# Editing a nanobody against an ArnR1-like winged helix-turn-helix protein

The target was an ArnR1-like winged helix-turn-helix domain-containing protein from Sulfolobaceae.

Target sequence: MRISFNKRKRTEYQIMFQILDALSKGPLPKTKLMYKADLTYVVSEKYLPYLQNIGAIKKDKELYYITEKGYEIRNLLETYIRKAEEIKKVLEELKRTIKMKSGDEGVKIKKENKVIKSDR

Starting nanobody (VHH), numbered sequentially along the chain: EVQLQESGGGLVQAGGSLRLSCAASGSTLSIYDMGWYRQAPGKQREVVAVILIGGKTKYVDSVKGRFTISRDNAKNTVYLQMNSLKPEDTAVYYCNVKGFFEDDGEEWGKGTLVTVSS

This is the structural model for those sequences.
């Protein structure tokens, strides 16, 4: 898993989810979809043709519609995004734990040395 | 996994034309950005032309007006029409596909040699 160091940039999966989630609430014209999913023109020109080509959305006249496949993809994306965030949090906790002082190891060694010396 | 096979290379006189083909198997091309790249002897591989999923095309300046990239999704094939060929176009030409997601990676063909004689 590649960890992003740009903490506020949306991933490709988040962008795709937001498009499908917006359309899950009803069909939208392009400009309103772009507003609701926070798309620039460049991003919309990348994602909308892809989603059409895989059958997740369709365009009829001036409206975009989510398809049954689009709903399935939306639900998988939601699950993936949630699990990816859980994994990220575990990795952050691991890194914090590694950076803690070895006081427990040092205390453990000193405790063992104390026990040995108090046997005297 | 997508597999790519180029064809159409060969020896041609300057000013002539060639059409390269890249047939894909293993997946439909409609979900990929596709491109042609070339590598001349002793040089780095460079982009020649790209066709995006939405149909937009892009070209390196040295081939604009002479080369045309196109896609036939029914035949699962991408083409490079090369007109007004110059000796500087001599290279091995590679077909490339890129998946939509960054972590999908990309696939390359084995290349086809184009030699333009003066």
């Amino acid at each position: 898993m590649r960890i992003s160091f740009n903490k506020r940039k949306r991933t490709e999966y988040q962008i795709m989810f937001q498009i499908l989630d917006a359309l899950s609430k009803g069909p939208l014209p392009k400009t309103k979809l772009m507003y609701k999913a926070d798309l620039t023109y460049v991003v919309s020109e990348k994602y909308l043709p892809y989603l059409q080509n895989i059958g997740a959305i369709k365009k009829d006249k001036e409206l975009y519609y989510i398809t049954e496949k689009g709903y399935e993809i939306r639900n998988l994306l939601e699950t993936y995004i949630r699990k990816a965030e859980e994994i990220k949090k575990v990795l952050e906790e691991l890194k914090r734990t590694i950076k803690m002082k070895s006081g427990d190891e040092g205390v453990k060694i000193k405790k063992e040395n104390k026990v040995i010396k108090s046997d005297r | 996994e997508v597999q790519l096979q180029e064809s159409g290379g060969g020896l041609v006189q300057a000013g002539g034309s060639l059409r390269l083909s890249c047939a894909a198997s293993g997946s439909t091309l409609s979900i990929y950005d596709m491109g042609w790249y070339r590598q001349a002897p002793g040089k780095q591989r460079e982009v020649v032309a790209v066709i995006l999923i939405g149909g937009k095309t892009k070209y390196v300046d040295s081939v604009k007006g002479r080369f045309t990239i196109s896609r036939d999704n029914a035949k699962n094939t991408v083409y490079l029409q090369m007109n007004s060929l110059k000796p500087e176009d001599t290279a091995v030409y590679y077909c490339n596909v890129k998946g939509f997601f960054e972590d999908d990676g990309e696939e390359w063909g084995k290349g086809t040699l184009v030699t333009v004689s003066s």

None of these binders was made or assayed; all structures and binding effects are predictions.

## 1. E102→S

The edit E102→S, in the binder's CDR3, gave a better predicted binder than the starting design. The glutamate had hydrogen bonded through its backbone to target E12, while holding its own negative charge close to that of E12. Serine kept the backbone bond and added one from its side chain. Trading repulsion for a hydrogen bond probably explained the gain, even though binder D103 now lay near E12. The variant became the incumbent, the design on which editing continued.

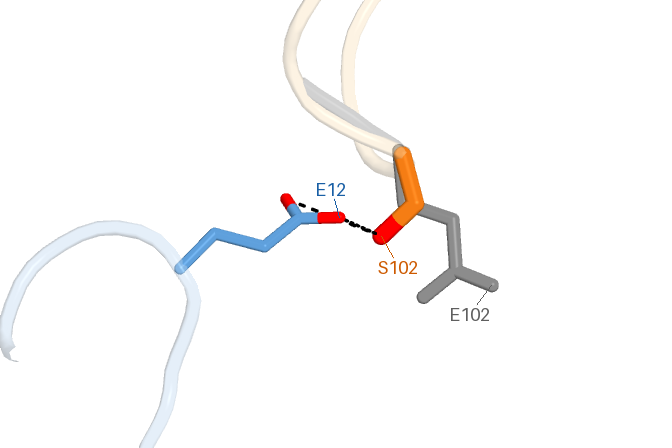
E102→S beside target E12, with the old side chain in gray, the new one in orange and the target in blue. In every panel, a dashed line is a polar contact in that particular model; the text counts only contacts that most of the models share.

## 2. F101→D

With F101→D, also in CDR3, the nanobody became a far poorer predicted binder. The phenylalanine ring had rested against target E12, Y13 and M16, whereas the variant could not be placed reliably on the target. Aspartate removed a broad nonpolar surface and would have brought another negative charge toward E12, and either change could have done the damage. F101 was retained.

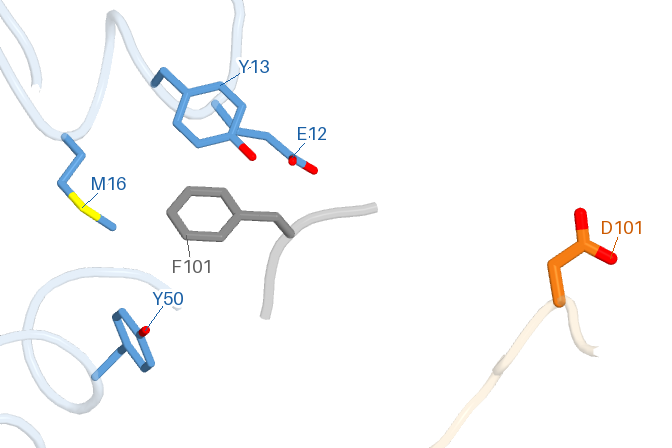
F101→D laid onto the earlier design's pose, with target E12, Y13, M16 and Y50.

## 3. F100→M

The neighbouring CDR3 edit F100→M produced a far poorer predicted binder. In the incumbent, F100 sat among target M16, K46, Y47 and Y50, linking helical segments distant in sequence. With methionine, no dependable binding arrangement emerged. Methionine is hydrophobic but flexible and has no flat face, which suggested that nonpolar character alone did not satisfy this partly aromatic site. The edit was dropped.

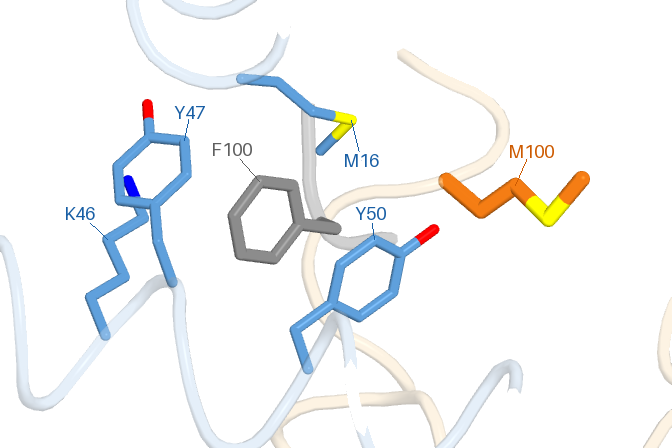
F100→M superimposed on the earlier pose, among target M16, K46, Y47 and Y50.

## 4. F100→Q

Glutamine at the same position, F100→Q, also made a much poorer predicted binder. The modelled complex was too uncertain to show what replaced the ring's contacts with target M16, K46, Y47 and Y50. Burying an amide is costly unless it finds hydrogen bond partners, so glutamine was probably ill suited to these largely nonpolar surroundings. The incumbent stood.

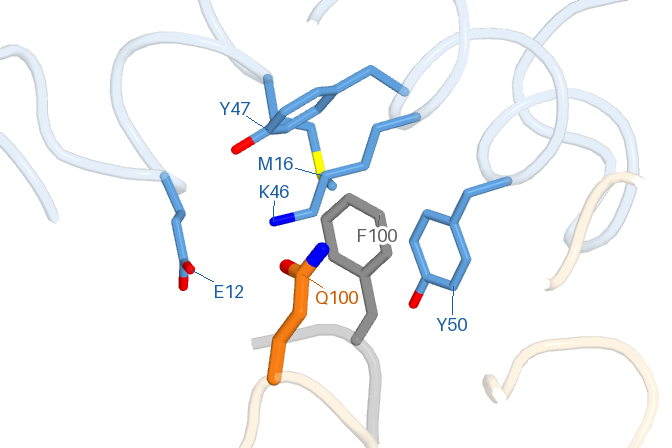
F100→Q laid onto the earlier pose, with target E12, M16, K46, Y47 and Y50.

## 5. S30→N

A better predicted binder came from S30→N in CDR1. Serine had engaged target N53 through a backbone hydrogen bond. Asparagine preserved that bond and also settled against N53, and the adjacent binder residue I31 gained a contact with N53 as well. The larger polar side chain seemed to give the loop a closer fit to the target helix. S30→N joined E102→S in the incumbent.

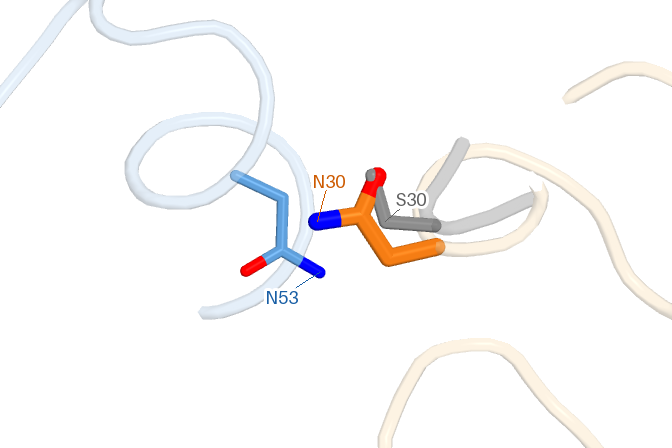
S30→N beside target N53.

## 6. F101→L

The CDR3 edit F101→L left the nanobody a poorer predicted binder. Leucine still met target E12 and Y13 but no longer reached M16. Other contacts disappeared too: binder I31 with target Y50, binder F100 with target M16, and the close packing of binder D103 against target Y13. A smaller hydrophobic side chain apparently filled the ring's place only in part, loosening the interface around it. Phenylalanine stayed.

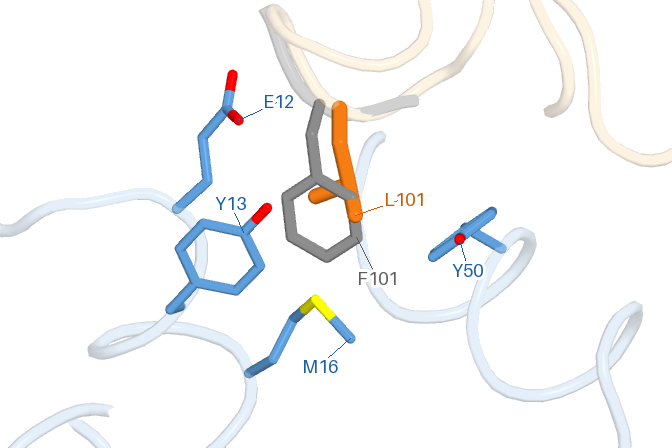
F101→L with target E12, Y13, M16 and Y50.

## 7. G54→L

In CDR2, G54→L yielded a poorer predicted binder. Glycine had only grazed target P49, and leucine made fuller contact with it. In CDR1, however, N30 lost its packing against target N53, and I31 drew away from target Y50 and N53. The branched side chain may have shifted the binder enough to cost more in that loop than it gained locally. The edit was not kept.

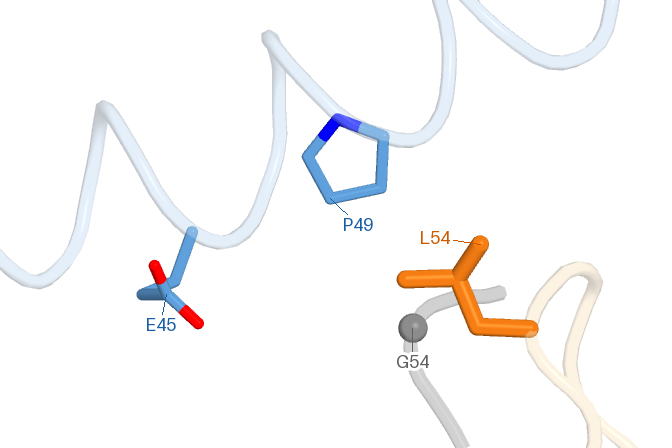
G54→L near target E45 and P49.

## 8. F100→M

This step repeated F100→M, now on the incumbent carrying N30, and the result was a poorer predicted binder. The loss was less severe than in step 3, and this time the contacts could be read. Methionine lay against target K46, Y47 and Y50 but missed M16, while binder I31 lost touch with target N53. Part of phenylalanine's value therefore seemed to lie in spanning both sides of its site. F100 remained.

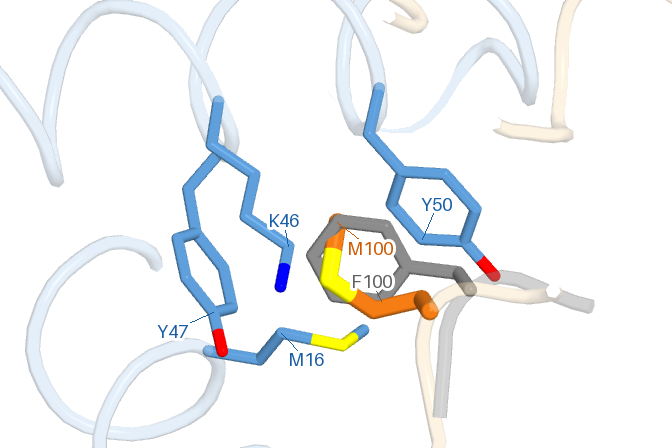
F100→M among target M16, K46, Y47 and Y50.

## 9. D103→Y

The variant with D103→Y in CDR3 was a poorer predicted binder. Like aspartate, tyrosine hydrogen bonded to target Y13 and leaned against it. The difference appeared in CDR1, where binder I31 lost its contacts with target N53 and I54. Accommodating the large ring may have altered how the whole nanobody sat, although the local interactions survived. The incumbent was unchanged.

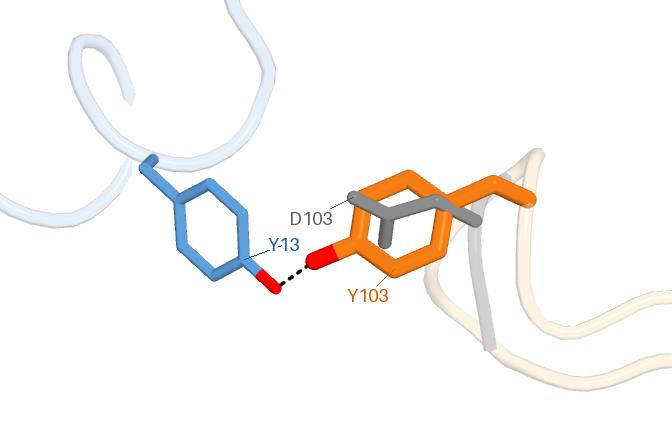
D103→Y beside target Y13.

## 10. D103→L

Leucine at that position, D103→L, likewise gave a poorer predicted binder. Aspartate had offered target Y13 both a hydrogen bond and close contact, but leucine, whose side chain cannot hydrogen bond, merely brushed it. Together with step 9, this suggested that the position suited a residue that was both compact and polar. D103 was kept.

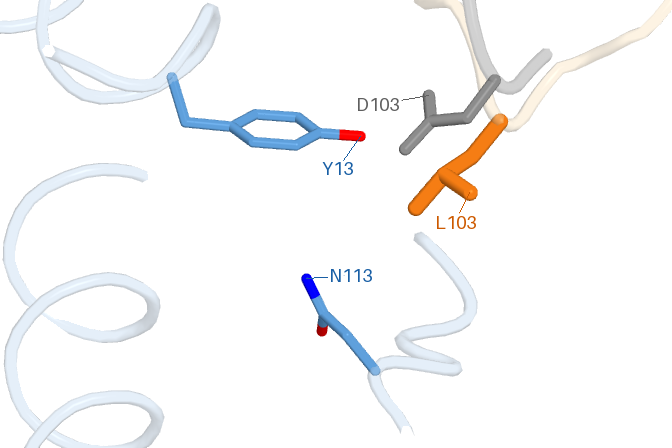
D103→L with target Y13 and N113, the old binder laid onto the new pose.

## 11. F100→R

A far poorer predicted binder resulted from F100→R in CDR3. The variant had no well-defined placement on the target, so its contacts could not be assigned. Arginine would have put a positive charge where the ring had lain among target M16, Y47 and Y50, next to the positive K46. Charge burial and repulsion were both plausible penalties. The edit was discarded.

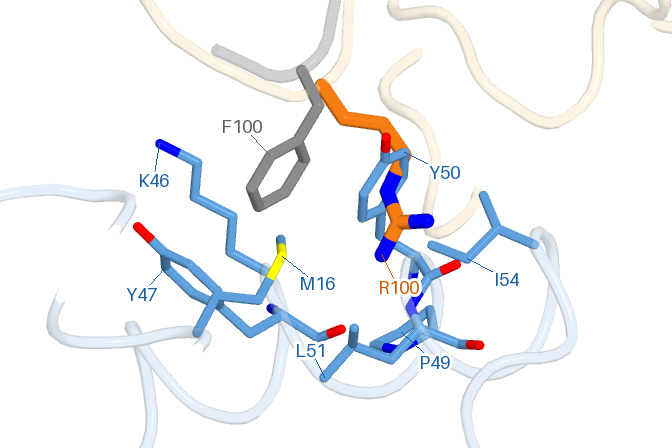
F100→R laid onto the earlier pose, with target residues including M16, K46, Y47 and Y50.

## 12. N30→G

Removing a CDR1 side chain with N30→G made the design a poorer predicted binder. The backbone hydrogen bond to target N53 persisted, but the packing against N53 vanished, as did the contacts of binder I31 with target Y50 and N53. Serine, asparagine and glycine all made the backbone bond, so asparagine's advantage probably came from its side chain and the support it gave I31. N30 stayed in place.

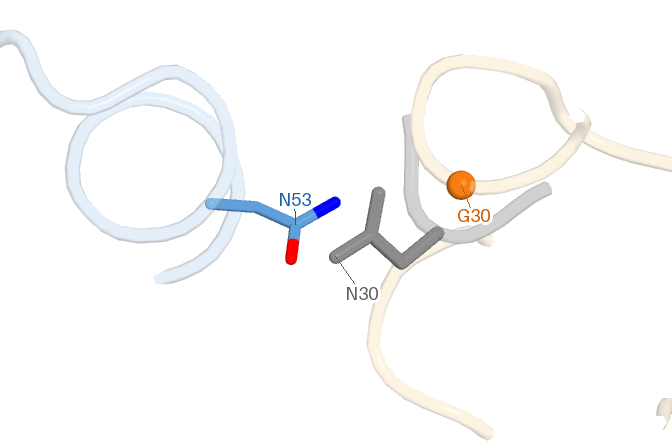
N30→G beside target N53.

## 13. I31→D

After I31→D in CDR1, the nanobody was a far poorer predicted binder. Isoleucine had covered a patch formed by target Y50, N53 and I54, whereas aspartate made no lasting contact with the target. Binder N30 also lost its packing against target N53, and a new contact between binder I53 and that residue did not compensate. The carboxylate presumably favored water over this mostly nonpolar patch. Isoleucine was retained.

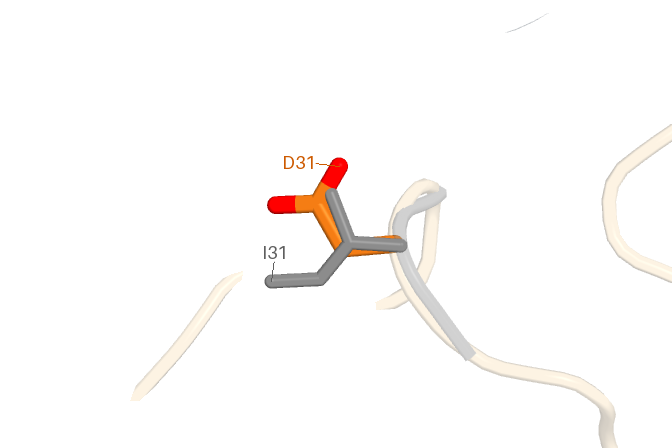
I31→D with the old binder laid onto the new pose and no target residue near enough to draw.

## 14. S102→Y

The CDR3 edit S102→Y led to a poorer predicted binder. Tyrosine maintained the backbone hydrogen bond to target E12, but its side chain simply lay against E12 where serine's had hydrogen bonded to it. Both residues carry a hydroxyl, yet tyrosine holds it much farther from the backbone, probably too far out to meet the same carboxylate. The incumbent kept S102.

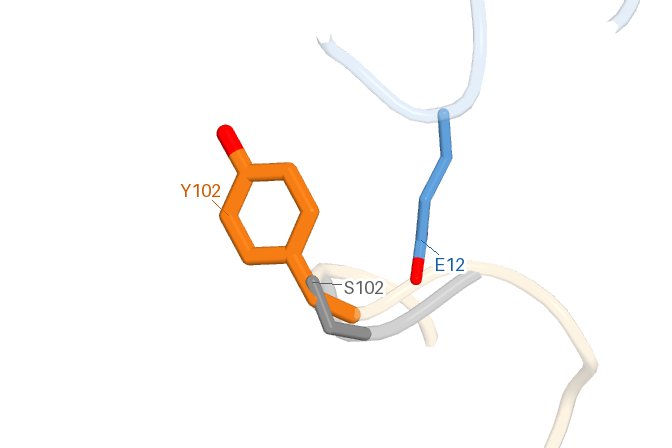
S102→Y beside target E12.

## 15. F101→Y

Adding a hydroxyl to a CDR3 ring, F101→Y, gave a far poorer predicted binder. Phenylalanine had fitted against target E12, Y13 and M16, but the tyrosine variant yielded no trustworthy complex, so contacts could not explain the loss. One possibility was that the ring's tip had neither room nor a partner for a polar group. The edit was set aside.

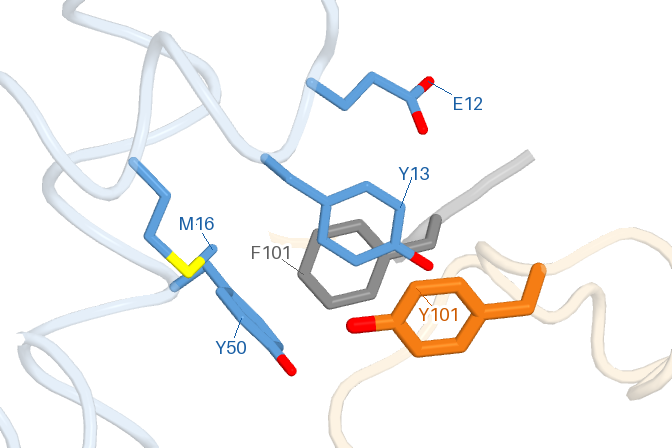
F101→Y superimposed on the earlier pose, with target E12, Y13, M16 and Y50.

## 16. G54→N

With G54→N in CDR2, the design became a better predicted binder. Where glycine had scarcely reached target P49, asparagine rested against it and hydrogen bonded to the backbone of target E45. Leucine had also reached P49 in step 7, so that contact alone was evidently insufficient. Asparagine's advantage probably lay in adding a polar anchor while leaving the CDR1 contacts intact. The incumbent now carried S30→N/G54→N/E102→S.

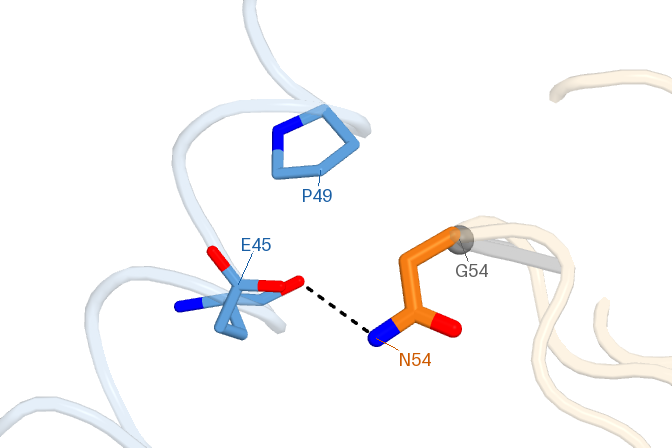
G54→N near target E45 and P49.

## 17. L52→K

The CDR2 edit L52→K gave neither a clearly better nor a clearly poorer predicted binder. Leucine had made no persistent contact with the target, and lysine made none either. Lying outside the contact surface was the likely reason that the position tolerated a change from nonpolar to charged. The edit was not carried forward.

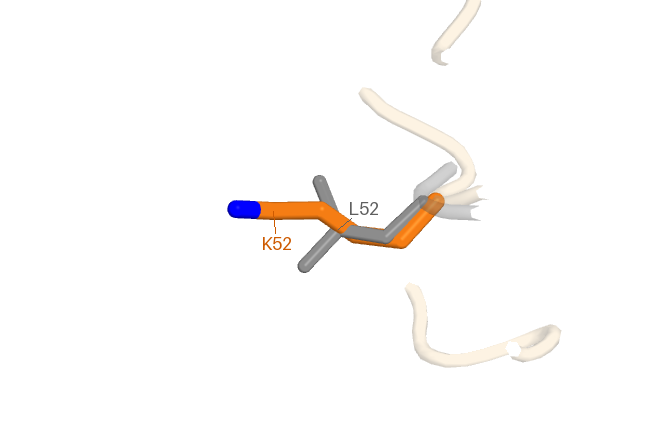
L52→K, with no target residue close enough to be drawn.

## 18. D103→W

Tryptophan in CDR3, D103→W, made a poorer predicted binder. The indole spread across target K9, E12 and Y13, and binder F101 gained a contact with target Y50. However, aspartate's hydrogen bond to Y13 was lost, along with the bond from binder N54 to the target E45 backbone and the contact of binder F100 with target M16. The added surface apparently did not repay the interactions it displaced. D103 remained.

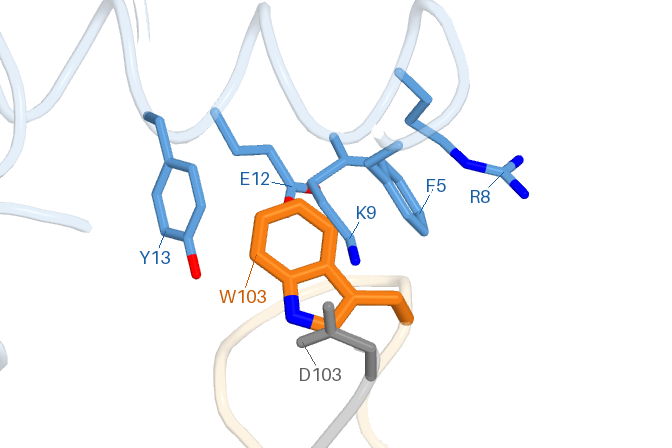
D103→W with target F5, R8, K9, E12 and Y13.

## 19. M34→T

The CDR1 edit M34→T produced a better predicted binder. Neither methionine nor threonine touched the target consistently, so the contacts did not account for the gain. The smaller, β-branched residue may have changed how the loop was supported, but this was only conjecture. The edit entered the incumbent.

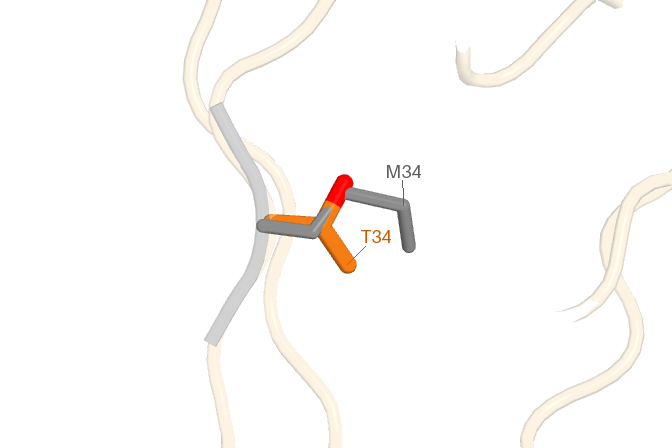
M34→T, with no target residue near enough to be shown.

## The resulting design and what the target favored

The best design overall carried S30→N/M34→T/G54→N/E102→S. It was a far better predicted binder than the starting nanobody, and its interface was modelled with confidence.

Final sequence: EVQLQESGGGLVQAGGSLRLSCAASGSTLNIYDTGWYRQAPGKQREVVAVILINGKTKYVDSVKGRFTISRDNAKNTVYLQMNSLKPEDTAVYYCNVKGFFSDDGEEWGKGTLVTVSS

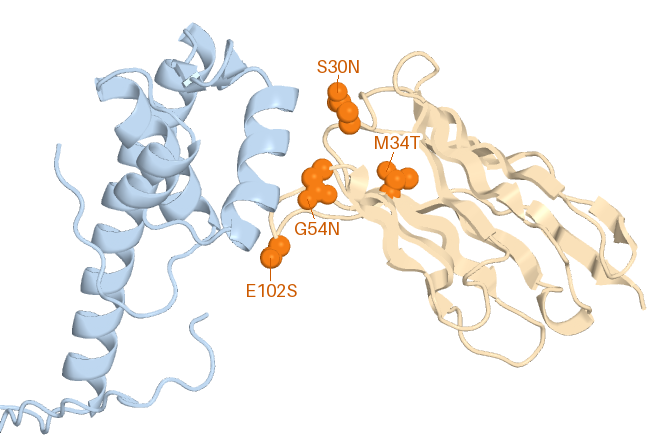
The whole final complex, with the target in pale blue, the binder in pale orange and the side chains that differ from the start as orange spheres.

The predictions favored a hydrophobic centre made of binder F100, F101 and I31, set against the target's helices. F100 spanned target M16, K46, Y47 and Y50, F101 covered target E12, Y13 and M16, and I31 lay over target Y50, N53 and I54. Phenylalanine surpassed every replacement tried at 100 and 101, including other hydrophobic residues and, at 101, tyrosine. Position 31 appeared to need a nonpolar side chain, although only aspartate was tried against it.

Around this centre, the predictions favored compact polar side chains on the binder: N30 against target N53, N54 against target P49 and the E45 backbone, S102 hydrogen bonded to target E12, and D103 hydrogen bonded to target Y13. Aspartate at 103 outperformed the larger residues tried there despite its nearness to the like charge of E12. Away from the contact surface, threonine was preferred to methionine at binder position 34, and lysine at 52 made little difference.

The changes to avoid, on these predictions, were charged or polar groups in the hydrophobic centre, glutamate at 102, glycine at 30, and bulky nonpolar or aromatic residues at 54, 102 and 103. At the edge of this interface, predicted binding improved when a small polar residue added an interaction and left the existing ones in place.